# Mutating a minibinder against a Thermodesulfobacteriota peptide-binding protein

The target was a peptide-binding protein from Thermodesulfobacteriota, or possibly one domain of it, and the binder was a 65-residue miniprotein. All the structures and binding effects described here were predicted by computation rather than measured.

Target sequence: MCLKESKMKTTDLKKMVKISVMAASIVAFSSVSSMAAEFVSVVKDGVNLRSGPATGNEVLFQLPAGYPLKVLARKGKWLKVSDFENDKGWIFNALVSKTPYVIVKVKECNARKGPGTNYPKVGSLAREVILKKVSRKGAWIKISHPKLTGWVHSKLVWP

Starting binder: MKKLTKEERKEVMKAIEILIELYNKAAELGKKDKEAKELAKKIYYIIKMLVNIYLMFTENDEEEQ

The site combined strand residues of the target, including R50, W78 and F92, with loops carrying V43, K44, T55, K77, N93 and L95. The binder met it with two helices, the first contributing M13, E17, I20, E21, Y23 and N24, and the second Y44, I47, Y54 and L55. Each round mutated the best design so far, called the template, and was compared with it.

## Round 1: Y44→H

Y44→H, in the binder's second helix, weakened predicted binding. The tyrosine had rested against target K77 and F92 and hydrogen-bonded to N93. Histidine is shorter and more polar, and might serve neither role as well, but the variant could not be placed reliably enough to tell. The starting design remained the template.

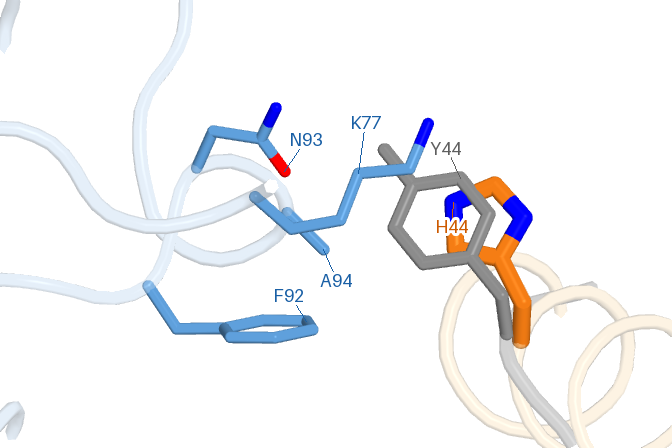
Y44→H laid onto the earlier pose near target K77, F92 and N93, with the old side chain gray, the new one orange and target residues blue. Throughout, dashed lines are the polar contacts of just the one model drawn; the text counts only contacts that most of the models share.

## Round 2: N24→D

With N24→D in the first helix, the design was predicted to bind better. Both side chains touched target W78 and hydrogen-bonded to it, so although the pose shifted, the contacts alone did not explain the gain. A carboxylate may be a better acceptor for the indole NH, and may suit a site bearing lysines and an arginine. D24 was carried forward.

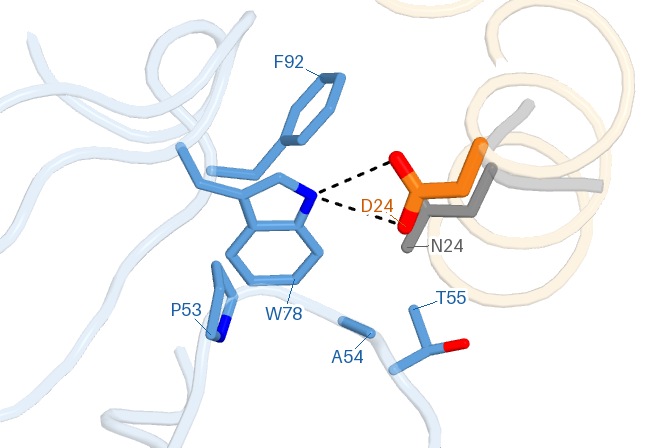
N24→D beside target A54, T55 and W78.

## Round 3: E17→D, I20→M and Y44→F

Together, E17→D, I20→M and Y44→F made predicted binding much weaker, and no dependable pose emerged. In the template, E17 formed a salt bridge with target R50, I20 nestled among T55, W78, F92 and L95, and Y44 hydrogen-bonded to N93. Aspartate has less reach than glutamate and phenylalanine lacks the hydroxyl, but the loss could not be assigned to any one mutation. All were discarded.

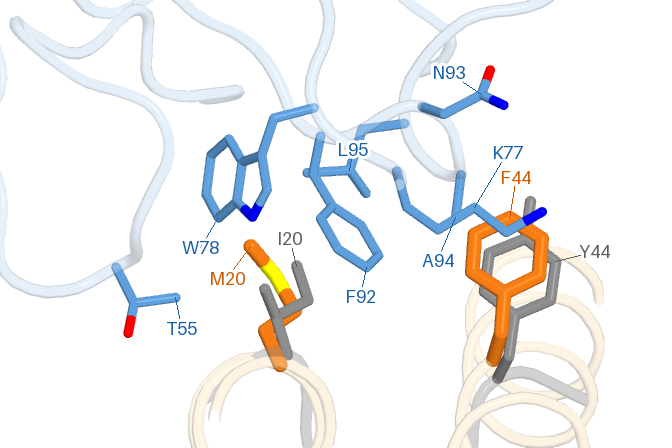
Y44→F and I20→M with target T55, W78, F92, N93 and L95.

## Round 4: I20→Y

The I20→Y variant was predicted to bind far worse and was dropped. Isoleucine had occupied the largely hydrophobic patch of target T55, W78, F92 and L95. A rigid ring with a polar tip was probably too bulky there, though the variant's placement was too uncertain to show a particular clash.

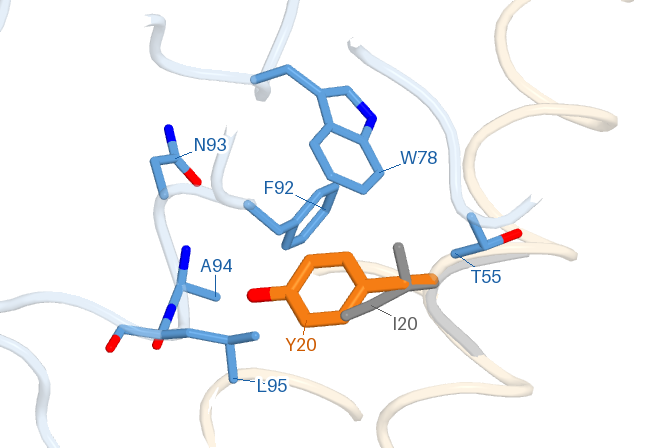
I20→Y laid onto the earlier pose, among target T55, W78, F92 and L95.

## Round 5: Y44→E

Predicted binding was weaker after Y44→E. Glutamate stayed against target K77 and formed a salt bridge with it, but gave up tyrosine's contacts with F92 and N93, including the hydrogen bond. An ion pair apparently could not replace a large ring with a well-placed hydroxyl, a reading that also fitted the histidine result. Y44 stayed.

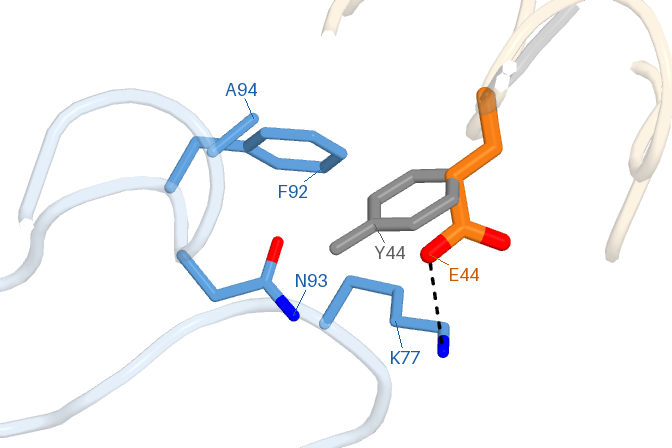
Y44→E near target K77, F92 and N93.

## Round 6: I20→M and E62→D

Pairing I20→M with E62→D left predicted binding essentially unchanged. Methionine met the same target residues as isoleucine, namely T55, W78, F92 and L95, while binder position 62, in the tail, only grazed target P146 before and after. The pose shifted and binder D24 gained a hydrogen bond to the T55 backbone, without net benefit. Methionine seemed tolerated, but the template was retained.

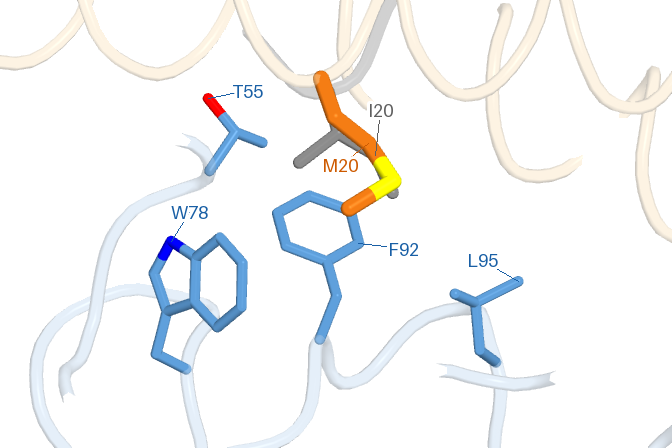
I20→M among target T55, W78, F92 and L95.

## Round 7: M13→H, E21→Y and Y23→F

The combination of M13→H, E21→Y and Y23→F, all in the first helix, was predicted to bind much worse. The original residues had touched target K44, T55, and the K77 and F92 pair, respectively. The variant had no trustworthy pose, so the ring additions at 13 and 21 could not be separated from the hydroxyl removal at 23. None was kept.

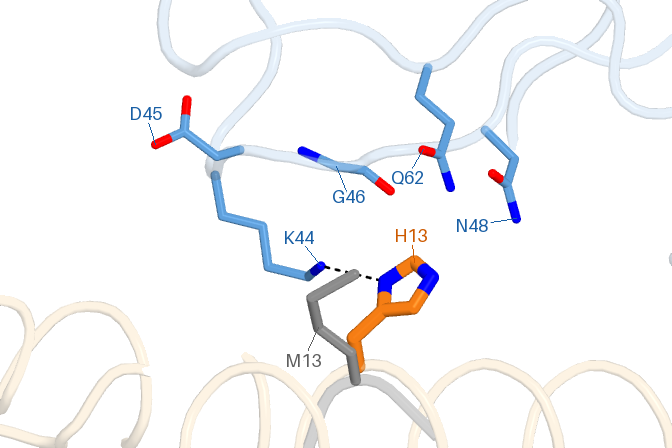
M13→H near target K44, D45, G46 and N48.

## Round 8: E21→N and Q65→L

E21→N with Q65→L made little difference to predicted binding. Asparagine preserved the glutamate's contact with target T55 and added a hydrogen bond to it, while the binder's last residue had no lasting target contact in either form. The new bond may merely have replaced one with water. The template stood.

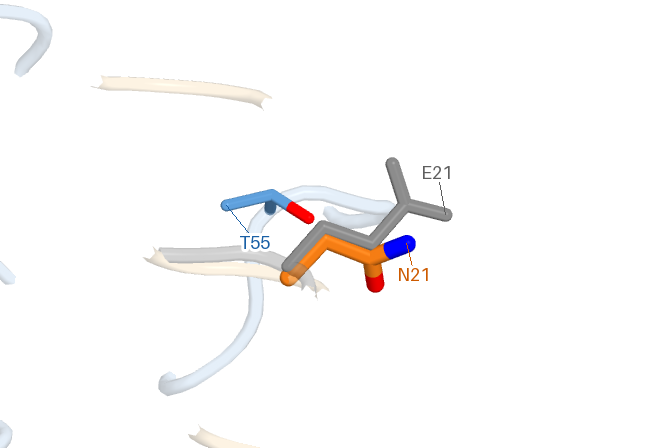
E21→N beside target T55.

## Round 9: I20→M and K41→E

When I20→M was combined with K41→E, predicted binding became much stronger. Methionine lay against target W78, F92 and L95, without isoleucine's T55 contact in this model. The pose shifted, so that binder Y23 hydrogen-bonded to the backbone of target K77, and binder D24 reached A54 and bonded to the T55 backbone.

Position 41, in the binder's second helix, made no persistent target contact as either residue. Since I20→M had brought no gain in round 6, the charge reversal may have helped at a distance, easing repulsion from the site's basic residues, but it was never tested alone. Both mutations entered the template.

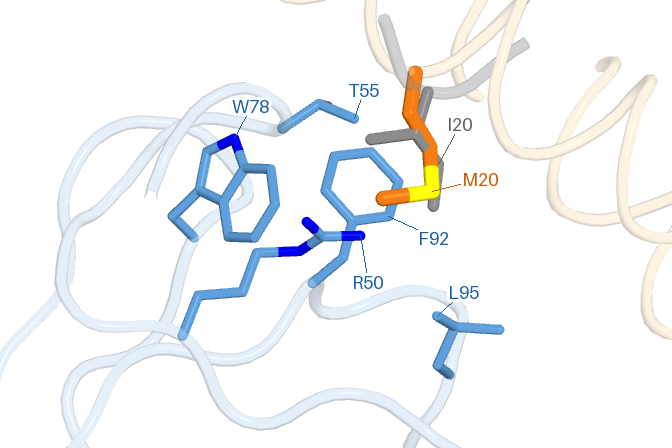
I20→M with target R50, T55, W78, F92 and L95.

## Round 10: M13→E, K31→E and E64→L

The variant carrying M13→E, K31→E and E64→L was predicted to bind better. Where methionine had simply leaned against target K44, glutamate formed a salt bridge, and binder Y44 also gained close contact with target N93. Binder positions 31, in the first helix, and 64, in the tail, stayed clear of steady contact. The salt bridge was an attractive explanation, though the charge reversal at 31 could also have contributed. All three were carried forward.

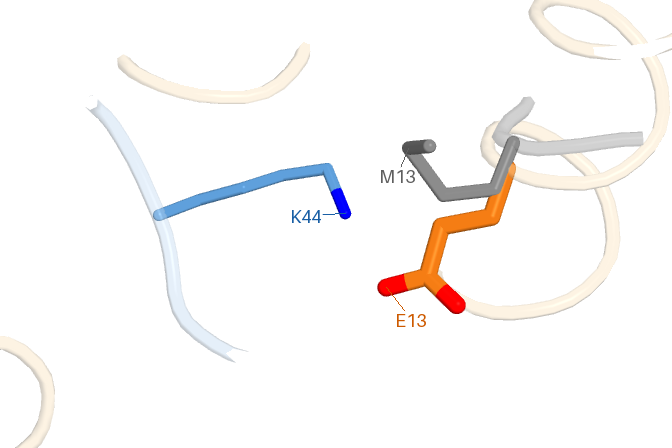
M13→E beside target K44.

## Round 11: E13→Q and M20→L

Predicted binding fell sharply with E13→Q and M20→L. Glutamine still touched target K44 but could not form the salt bridge. In this template, M20 contacted T55, W78, F92 and L95 and had a backbone hydrogen bond with T55; leucine lost that bond and the L95 contact.

Binder Y23 also lost its bond to the K77 backbone, and D24 traded close contact with W78 for T55. The missing charge, the branched leucine or both may have unseated the helix. The template was kept.

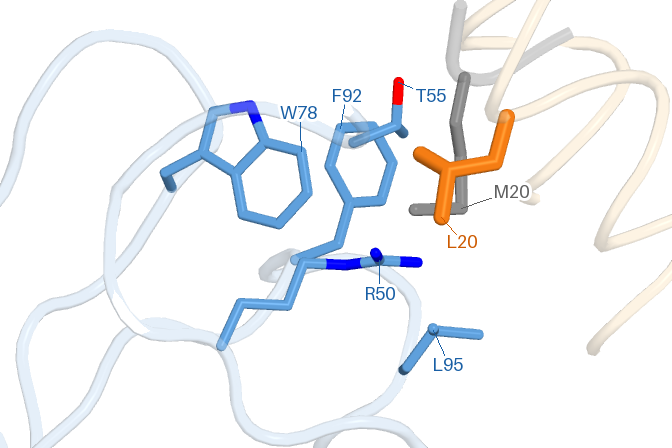
M20→L among target R50, T55, W78, F92 and L95.

## Round 12: I16→M and L55→I

There was no appreciable change in predicted binding with I16→M and L55→I. In the first helix, I16 had only brushed target L95, whereas methionine lay against K44. In the second, isoleucine met target V43 just as leucine had. These positions seemed to accept modest hydrophobic swaps, and neither mutation was adopted.

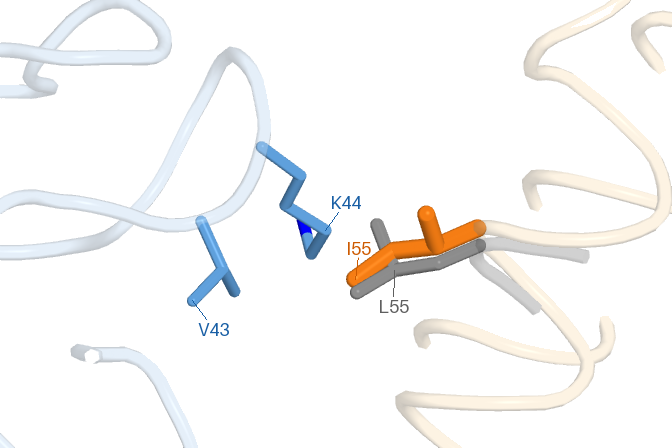
L55→I near target V43 and K44.

## Round 13: Y23→W

Y23→W gave weaker predicted binding. Tryptophan kept the contacts with target K77 and F92 and extended to G76, but tyrosine's hydrogen bond to the K77 backbone disappeared, as did the backbone bond between binder M20 and target T55. The extra ring surface apparently did not compensate for the lost polar contacts, so Y23 remained.

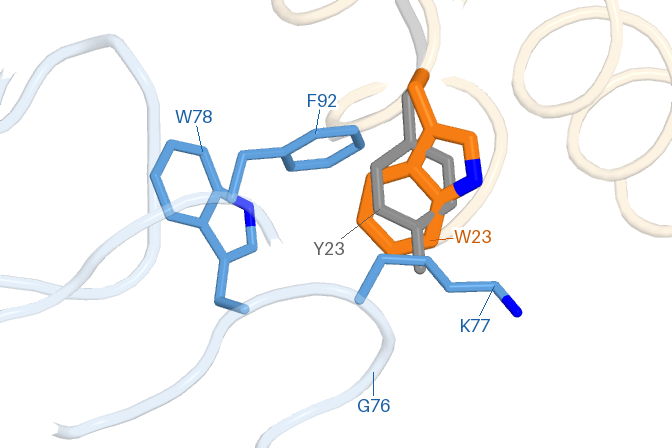
Y23→W against target G76, K77, W78 and F92.

## Round 14: L64→E

Reverting the tail with L64→E left predicted binding about level. The pose shifted, but neither residue engaged the target consistently. This suggested that the gain in round 10 had come from E13, E31 or both. The template kept L64.

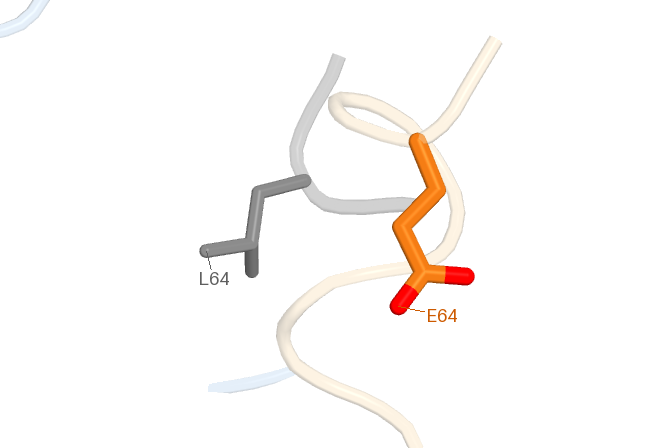
L64→E, with the old binder laid onto the new pose and no target residue close enough to draw.

## Round 15: E41→K and Y54→Q

With E41→K and Y54→Q in the second helix, the design was predicted to bind far worse. Position 41 still had no stable target contact, and glutamine touched target K44 as tyrosine had. Elsewhere, binder Y23 lost its bond to the K77 backbone, and binder Y44 its close contact with N93. This fitted the idea that lysine at 41 was unfavorable, but removing the ring at 54 could equally have mattered. Both were rejected.

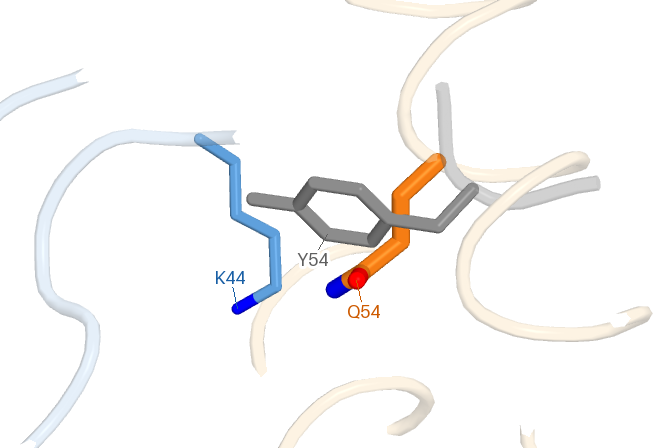
Y54→Q beside target K44.

## Round 16: Y23→A and D24→H

Y23→A together with D24→H weakened predicted binding greatly and left the pose unresolved. Y23 had covered target K77 and F92 and bonded to the K77 backbone. D24 had touched A54 and W78, with hydrogen bonds to W78 and to both the side chain and backbone of T55. Removing the ring and replacing the compact carboxylate probably disrupted this cluster, although their shares of the loss were unknown. The template was unchanged.

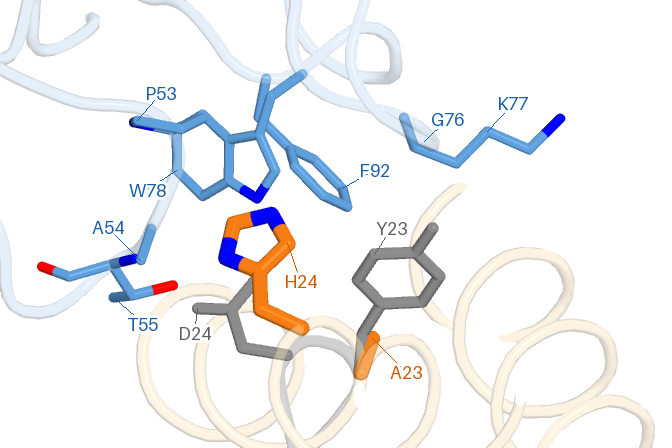
D24→H and Y23→A laid onto the earlier pose, near target A54, T55, K77, W78 and F92.

## The final design and what the target wants

The best design was the template from round 10, carrying M13→E, I20→M, N24→D, K31→E, K41→E and E64→L. It was predicted to bind far better than the starting binder, with a confidently modelled interface.

Final binder: MKKLTKEERKEVEKAIEILMELYDKAAELGEKDKEAKELAEKIYYIIKMLVNIYLMFTENDEELQ

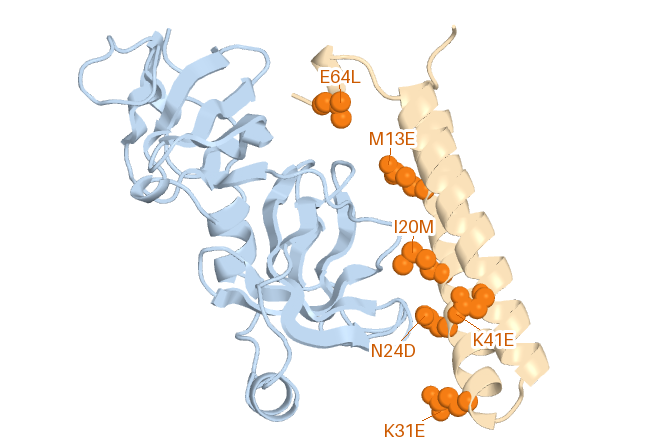
The final complex, with the target pale blue, the binder pale orange and side chains that differ from the start shown as orange spheres.

The predictions favored a hydrophobic center held in place by hydrogen bonds. Binder position 20 suited a nonpolar chain against target W78, F92 and L95, with methionine in the best design and I47 also covering F92. Aspartate was preferred at 24, facing target T55 and W78. Tyrosine was favored at both 23 and 44, with the rings against target K77 and F92; Y23 bonded to the K77 backbone, and Y44 to N93 and the A94 backbone.

Around this center, the predictions favored acidic residues. Binder E13 and E17 paired with target K44 and R50, and E31 and E41 may have helped from a distance, though none was tested alone. Binder Y54 and L55 supplied aromatic and aliphatic cover for target K44 and V43, while the tail mutations showed little sign of mattering.

The clearest things to avoid were tyrosine at 20, tryptophan at 23, and histidine or glutamate at 44. Leucine at 20, glutamine at 13 or 54, and lysine at 41 were also suspect, on evidence from combined mutations. A new contact was not enough to strengthen predicted binding when it came at the cost of the central hydrogen bonds.